The target is a bacterial stress-response A/B barrel domain-containing protein.

Target sequence: MIKHIVMWKLKDEAEGNSKAENAKIIKNSLEDLKEKINEIVHLEVGIDVNKSEQAYDVVLYSTFNSLEDLDSYQKNPDHVKAGYFVKKVASSRVVVDYEV

Starting binder: SSELRRRLRSLKRRARVALATNGRAGDDPMDVLVAASDTARAMVKEDPGSRAARRLKRLTDRAVVTHGLAEELTDEENRELLRIVREMLRILQ

Computed backbone of the complex, before any changes:
Amino acid sequence: MIKHIVMWKLKDEAEGNSKAENAKIIKNSLEDLKEKINEIVHLEVGIDVNKSEQAYDVVLYSTFNSLEDLDSYQKNPDHVKAGYFVKKVASSRVVVDYEV
Amino acid sequence: SSELRRRLRSLKRRARVALATNGRAGDDPMDVLVAASDTARAMVKEDPGSRAARRLKRLTDRAVVTHGLAEELTDEENRELLRIVREMLRILQ
Repeated sequence: MIKHIVMWKLKDEAEGNSKAENAKIIKNSLEDLKEKINEIVHLEVGIDVNKSEQAYDVVLYSTFNSLEDLDSYQKNPDHVKAGYFVKKVASSRVVVDYEV
Repeated sequence: SSELRRRLRSLKRRARVALATNGRAGDDPMDVLVAASDTARAMVKEDPGSRAARRLKRLTDRAVVTHGLAEELTDEENRELLRIVREMLRILQ
């Protein structure tokens, strides 16, 4: 199984919204994918609460059966639409994909 | 539904502005196509037998997948997106 973990830093303001509002939009849009994309085994979006100096703002924590399923998920139109919004509001993105 | 009809009128207006301004004023052509993809899904849900709704959905989903996460929007890609917006309007006739 593959864990797909992504973290974003968000712009202070973007798309007419505050950082906090955009974090909620990202959480809702990504978590809605669980019901739209069959390849998703598990998906959770977290919003940082501690706000430490090195903290990112939003995390995706997800599971797929294989790298092939992760690739299919990433190319799914519903995922691409969510990702398009994230691209507009994020200032930084990091990712780790690992086998379990 | 009256909400779906309002969304369709708004979408057509935005599409015409994008075409008239070569994507340079108001909406980015990709913003129009993302809205169209969402509208097409609502149309298919309301009337699964609609050939126009299914064609719109296929057209806009393909455009979103192909272009939605492009790192850089070239002039060539902008022209291609505008061609797709024009085809969207033909389907919605």

All structures and binding effects described here come from computation rather than measurement.

## R16Q + S37N

In the starting binder, our first template, Ser37 lies against the target's Lys81 and hydrogen-bonds to it, while Arg16 has no steady partner. What do R16Q + S37N do?

Predicted affinity is about unchanged, so the template stays. Asn37 keeps the hydrogen bond without the packing, and Gln16 remains unengaged.

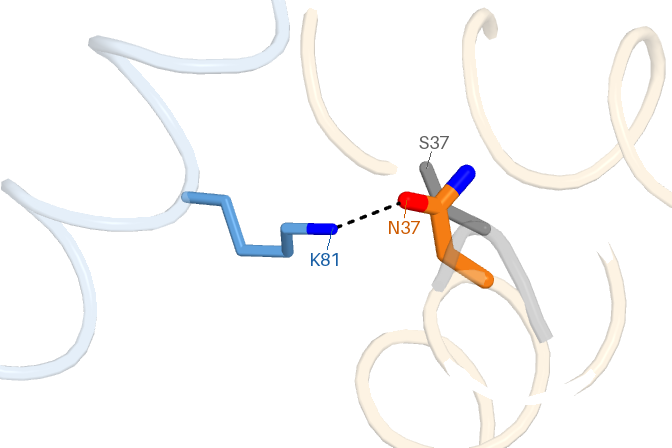
S37N beside target Lys81, with the old side chain gray, the new one orange and the target blue. Each close-up shows one of several predicted models, with close polar atoms joined by dashes; some don't hold up in repeat predictions, and the text doesn't count them.

## D28N + D38A + A70M

The binder's Asp28 grazes target Tyr84, its Asp38 forms a salt bridge with Lys81, and its Ala70 backbone hydrogen-bonds to Lys87. How does replacing all three fare?

The mutant ranks worse and has no reliable pose. One possible cause is that alanine at 38 offers Lys81 no polar group.

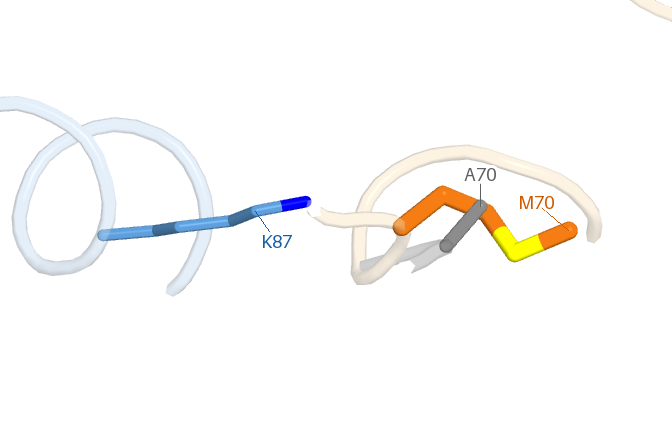
A70M near target Lys87, with the mutant laid onto the template's pose.

## D28N + M30Q + D38V

The binder's Met30 rests on target Tyr84. What if it becomes glutamine while Asp28, near that ring, and Asp38, paired with target Lys81, also change?

Predicted affinity decreases, and the binder's placement is uncertain. Glutamine may cover the ring poorly, and valine's side chain cannot hydrogen-bond to lysine, but these effects cannot be separated.

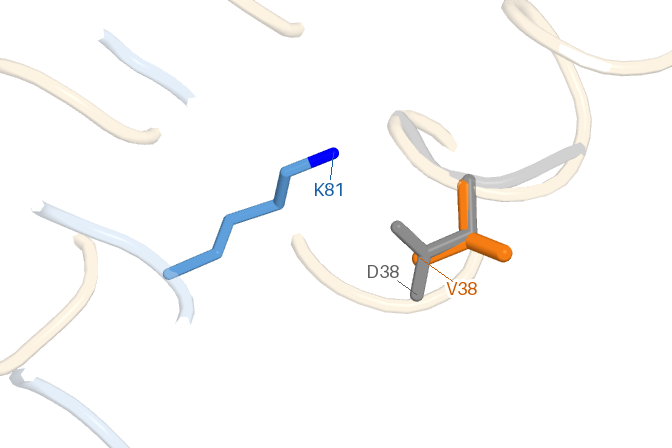
D38V near target Lys81, overlaid on the template's pose.

## R41E + N78S

On binder helix 2, Arg41 pairs with target Asp78 but sits near the positive Lys81. The binder's own Asn78 makes no lasting contact. Does reversing the charge at 41, together with N78S, help or hurt?

The modelled interaction gets stronger, and this mutant becomes the template. Glu41 forms salt bridges with target Lys36 and Lys81, which probably outweigh its repulsion from Asp78. Ser78 finds no partner, though it could contribute indirectly.

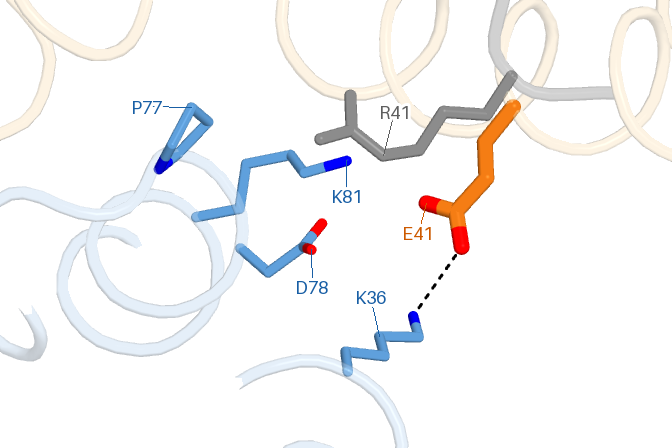
R41E among target Lys36, Pro77, Asp78 and Lys81.

## D38N + T60S + R90D

The binder's Asp38 pairs with target Lys81, while its Thr60 and Arg90 have no steady contacts. What follows from neutralizing the first and changing the other two?

Predicted affinity increases, and all three mutations are kept. Asn38 hydrogen-bonds to Lys81. Elsewhere, binder Asp31 settles against target Tyr84, and binder Val64 loses touch with Lys81. With Glu41 already balancing that lysine's charge, a neutral amide may suffice at 38.

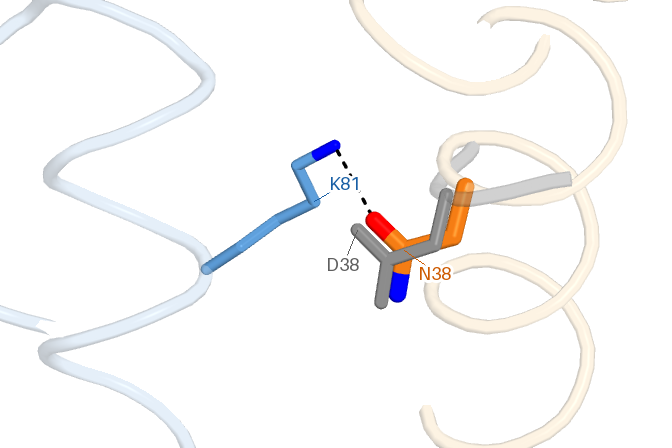
D38N beside target Lys81.

## D28W + E41W + D61V

The binder's Asp28 brushes target Tyr84, its Glu41 bridges Lys36 and Lys81, and its Asp61 leans on Pro77. How do hydrophobic residues fare in place of these acids?

The mutant ranks far worse, with no dependable pose. Losing the Glu41 salt bridges is a likely cost, and the tryptophans may be hard to accommodate.

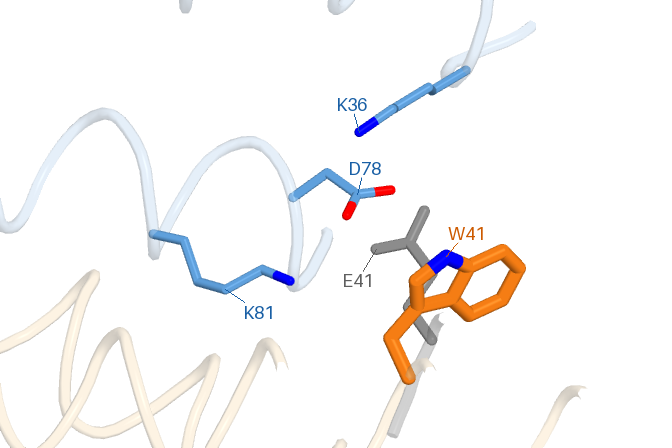
E41W with target Lys36, Asp78 and Lys81, overlaid on the template's pose.

## M30F + V34D + L69V

Binder Met30 and Val34 cover target Tyr84, with Val34 also against Lys81, while binder Leu69 meets Val80 and Gly83. What happens when all three change?

Predicted affinity decreases sharply, and no convincing arrangement emerges. Aspartate at 34 plausibly puts charge into a nonpolar contact, and valine at 69 may be too short.

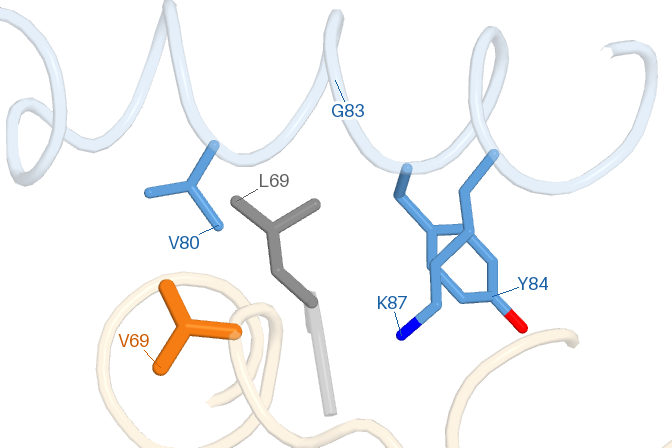
L69V with target Val80, Gly83, Tyr84 and Lys87.

## D28Y + G68P + L69D

At the end of binder helix 3, the Gly68 backbone hydrogen-bonds to target Lys87, and Leu69 touches target Val80 and Gly83. What comes of mutating both, along with Asp28 at the edge of target Tyr84?

The modelled interaction gets much weaker. Asp69 gains a salt bridge to Lys87, but Tyr28 and Pro68 hold no steady contact, and binder Ala70 loses its backbone bond. Proline may distort the helix, and the salt bridge may be a poor substitute for leucine's packing.

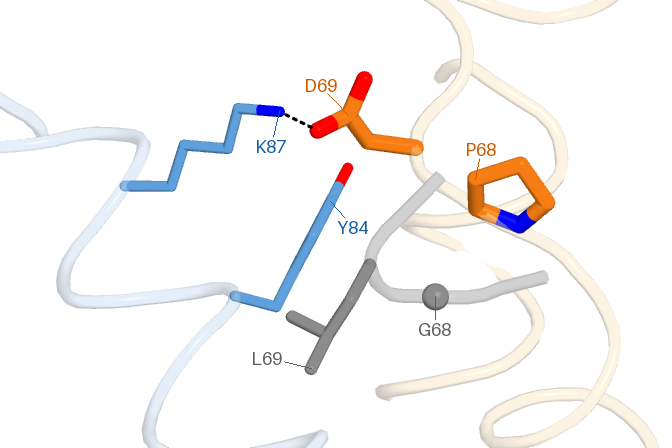
L69D and G68P near target Tyr84 and Lys87, with the template laid onto the mutant's pose.

## D28N + S37N

Binder Asp28 skims target Tyr84, and binder Ser37 both touches and hydrogen-bonds to Lys81. What does asparagine do at both positions?

This mutant ranks far worse. Both asparagines preserve the old contacts, and binder Asn38 and Val64 gain packing against Lys81, while Asp31 loses its packing against Tyr84. These shifts do not readily explain so large a drop.

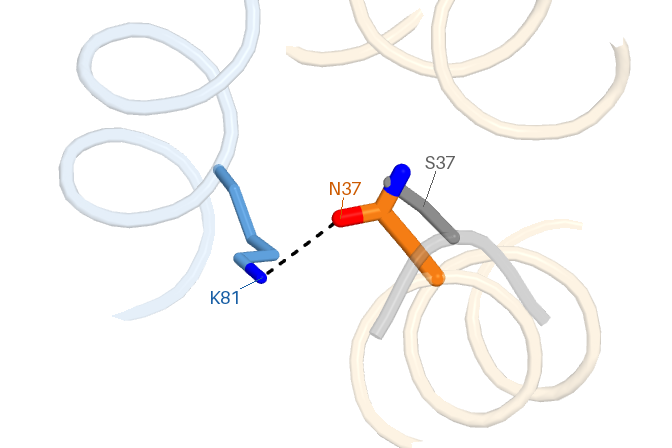
S37N next to target Lys81.

## D31W + A70W

The binder's Asp31 sits against target Tyr84, hydrogen-bonds to it and forms a salt bridge with Lys88. Its Ala70 backbone bonds to target Lys87. What if both become tryptophan?

Predicted affinity decreases greatly, leaving the pose unresolved. Tryptophan cannot reproduce Asp31's salt bridge, and its bulk may crowd either site.

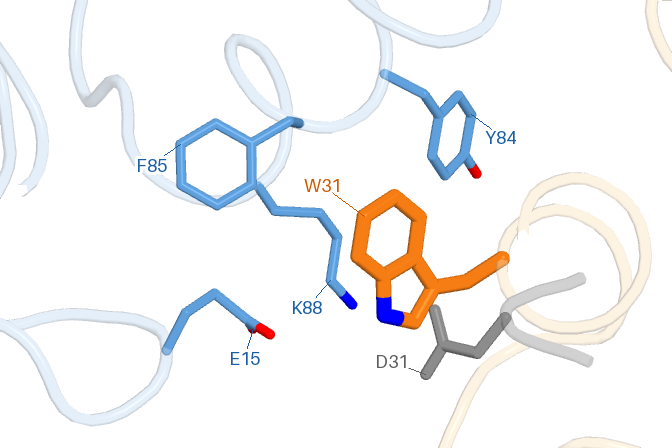
D31W with target Glu15, Tyr84, Phe85 and Lys88.

## D28N + D61S + L69M

The binder's Asp28 lightly touches target Tyr84, its Asp61 meets Pro77, and its Leu69 covers Val80 and Gly83. Where do asparagine, serine and methionine take the design?

The modelled interaction becomes far weaker, with no trustworthy pose. A smaller residue at 61 and a more flexible one at 69 might loosen the fit of helix 3.

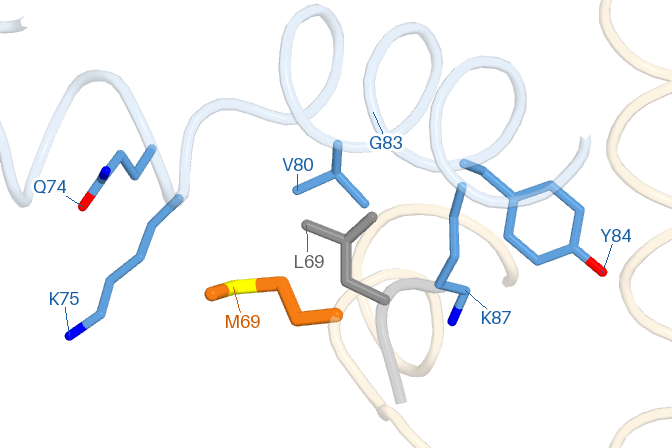
L69M with target Gln74, Lys75, Val80, Gly83, Tyr84 and Lys87.

## N38E + D61F + A70E

Binder Asn38 and the Ala70 backbone hydrogen-bond to target Lys81 and Lys87 respectively, and binder Asp61 abuts Pro77. How do glutamates by the lysines and a ring by the proline perform?

They rank far worse, and the binder cannot be placed reliably. The charges look complementary, so the larger side chains may simply not fit.

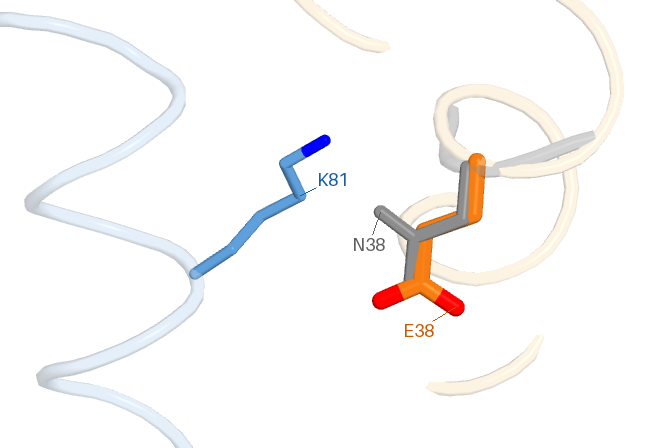
N38E near target Lys81, overlaid on the template's pose.

## E41N + D61L

The binder's Glu41 pairs with target Lys36 and Lys81, and its Asp61 rests against Pro77. What is the effect of removing both charges?

Predicted affinity decreases steeply, without a settled pose. Asparagine is shorter than glutamate and cannot form its salt bridges, a likely loss, although leucine at 61 may share the blame.

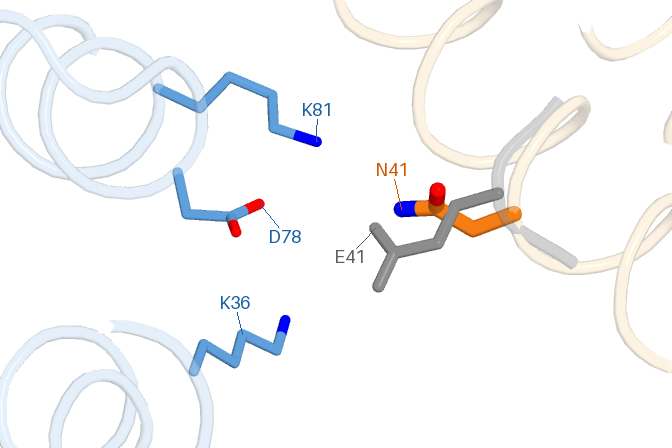
E41N with target Lys36, Asp78 and Lys81, overlaid on the template's pose.

## M30I + D61L + V65Q

Binder Met30 contacts target Tyr84, while binder Asp61 and Val65 both meet Pro77. What does reshaping both patches bring?

The modelled interaction gets much weaker, and its geometry is unclear. Polar glutamine may suit the proline ring less well than valine. Every mutant replacing Asp61 so far has fared badly, but none isolates it.

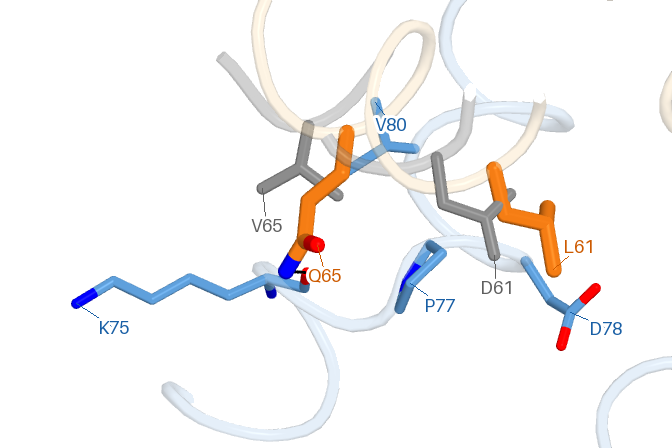
V65Q and D61L with target Lys75, Pro77, Asp78 and Val80.

## V65I + L69M

The binder's Val65 touches target Pro77, and its Leu69 touches Val80 and Gly83. What if both change but stay hydrophobic?

The mutant ranks far worse. Ile65 and Met69 reach the same partners as before, so the contacts offer no explanation. Exact side-chain shape may matter here.

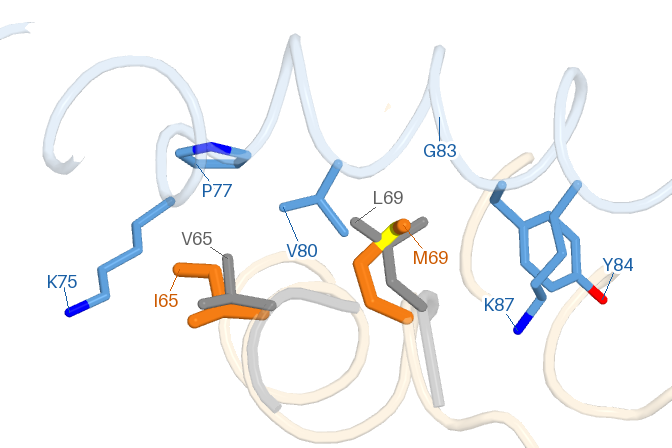
L69M and V65I with target Lys75, Pro77, Val80, Gly83, Tyr84 and Lys87.

## R16Q + T66I

Neither Arg16 in binder helix 1 nor Thr66 in helix 3 steadily contacts the target. Does changing them matter?

Predicted affinity increases, making this the new template. Neither new residue engages the target, but binder Leu69 trades target Gly83 for Lys75, and the backbone bonds from binder Gly68 and Ala70 to Lys87 disappear. Ile66 may reseat the end of helix 3, though its effect is not separated from Gln16's.

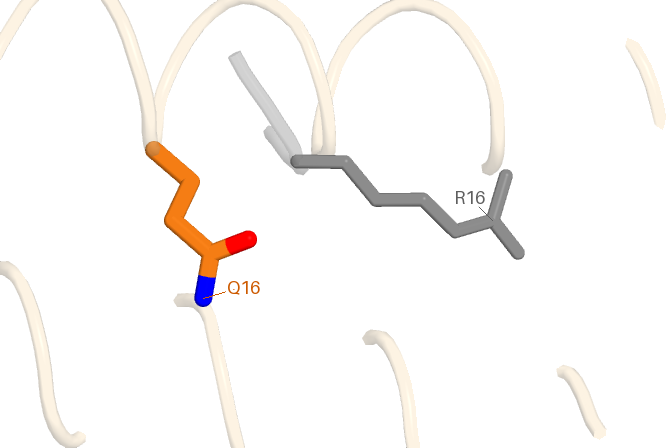
R16Q, with the template laid onto the mutant's pose and no target residue close enough to draw.

## K12A + D28N + Q93R

The binder's Lys12 and Gln93 lack steady partners, and its loop residue Asp28 only grazes target Tyr84. How does this combination turn out?

The modelled interaction gets stronger, and the mutations are kept. Asn28 now hydrogen-bonds to Tyr84, while Ala12 and Arg93 remain unengaged. That bond may help, but D28N also appears in several mutants that rank worse, so any benefit seems to depend on context.

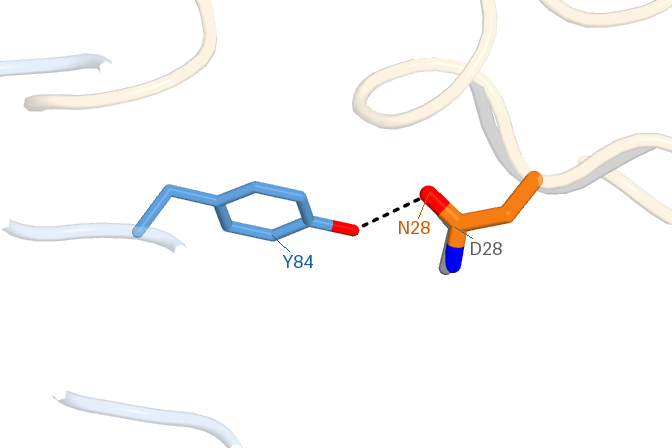
D28N beside target Tyr84.

## What the predictions favor

The best design carries K12A + R16Q + D28N + D38N + R41E + T60S + T66I + N78S + R90D + Q93R. It ranks far better than the start and has a confidently predicted interface.

Final binder: SSELRRRLRSLARRAQVALATNGRAGDNPMDVLVAASNTAEAMVKEDPGSRAARRLKRLSDRAVVIHGLAEELTDEESRELLRIVREMLDILR

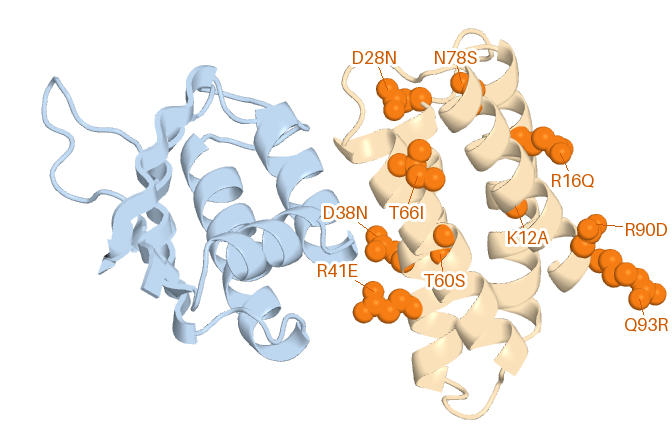
The final complex, with the target pale blue, the binder pale orange and side chains that differ from the start as orange spheres.

The predictions favor a binder that meets the target's lysines with acidic and polar groups from helix 2: Glu41 for Lys36 and Lys81, Ser37 and Asn38 for Lys81, and Asp31 for Lys88. Target Tyr84 takes hydrogen bonds from binder Asn28 and Asp31, and nonpolar cover from Met30 and Val34.

On binder helix 3 they favor a close fit, with Asp61 and Val65 against target Pro77, Val64 against Val80, and Leu69 against Lys75 and Val80. Backbone bonds to target Lys87 appear dispensable, and positions outside the interface are worth varying.

Because the mutations come in groups, lessons about single positions remain inferences. With that caution, the predictions disfavor bulky aromatics in place of interface acids, a nonpolar residue at 38, loss of the negative charge at 41, and changes to the hydrophobic contacts, even conservative ones.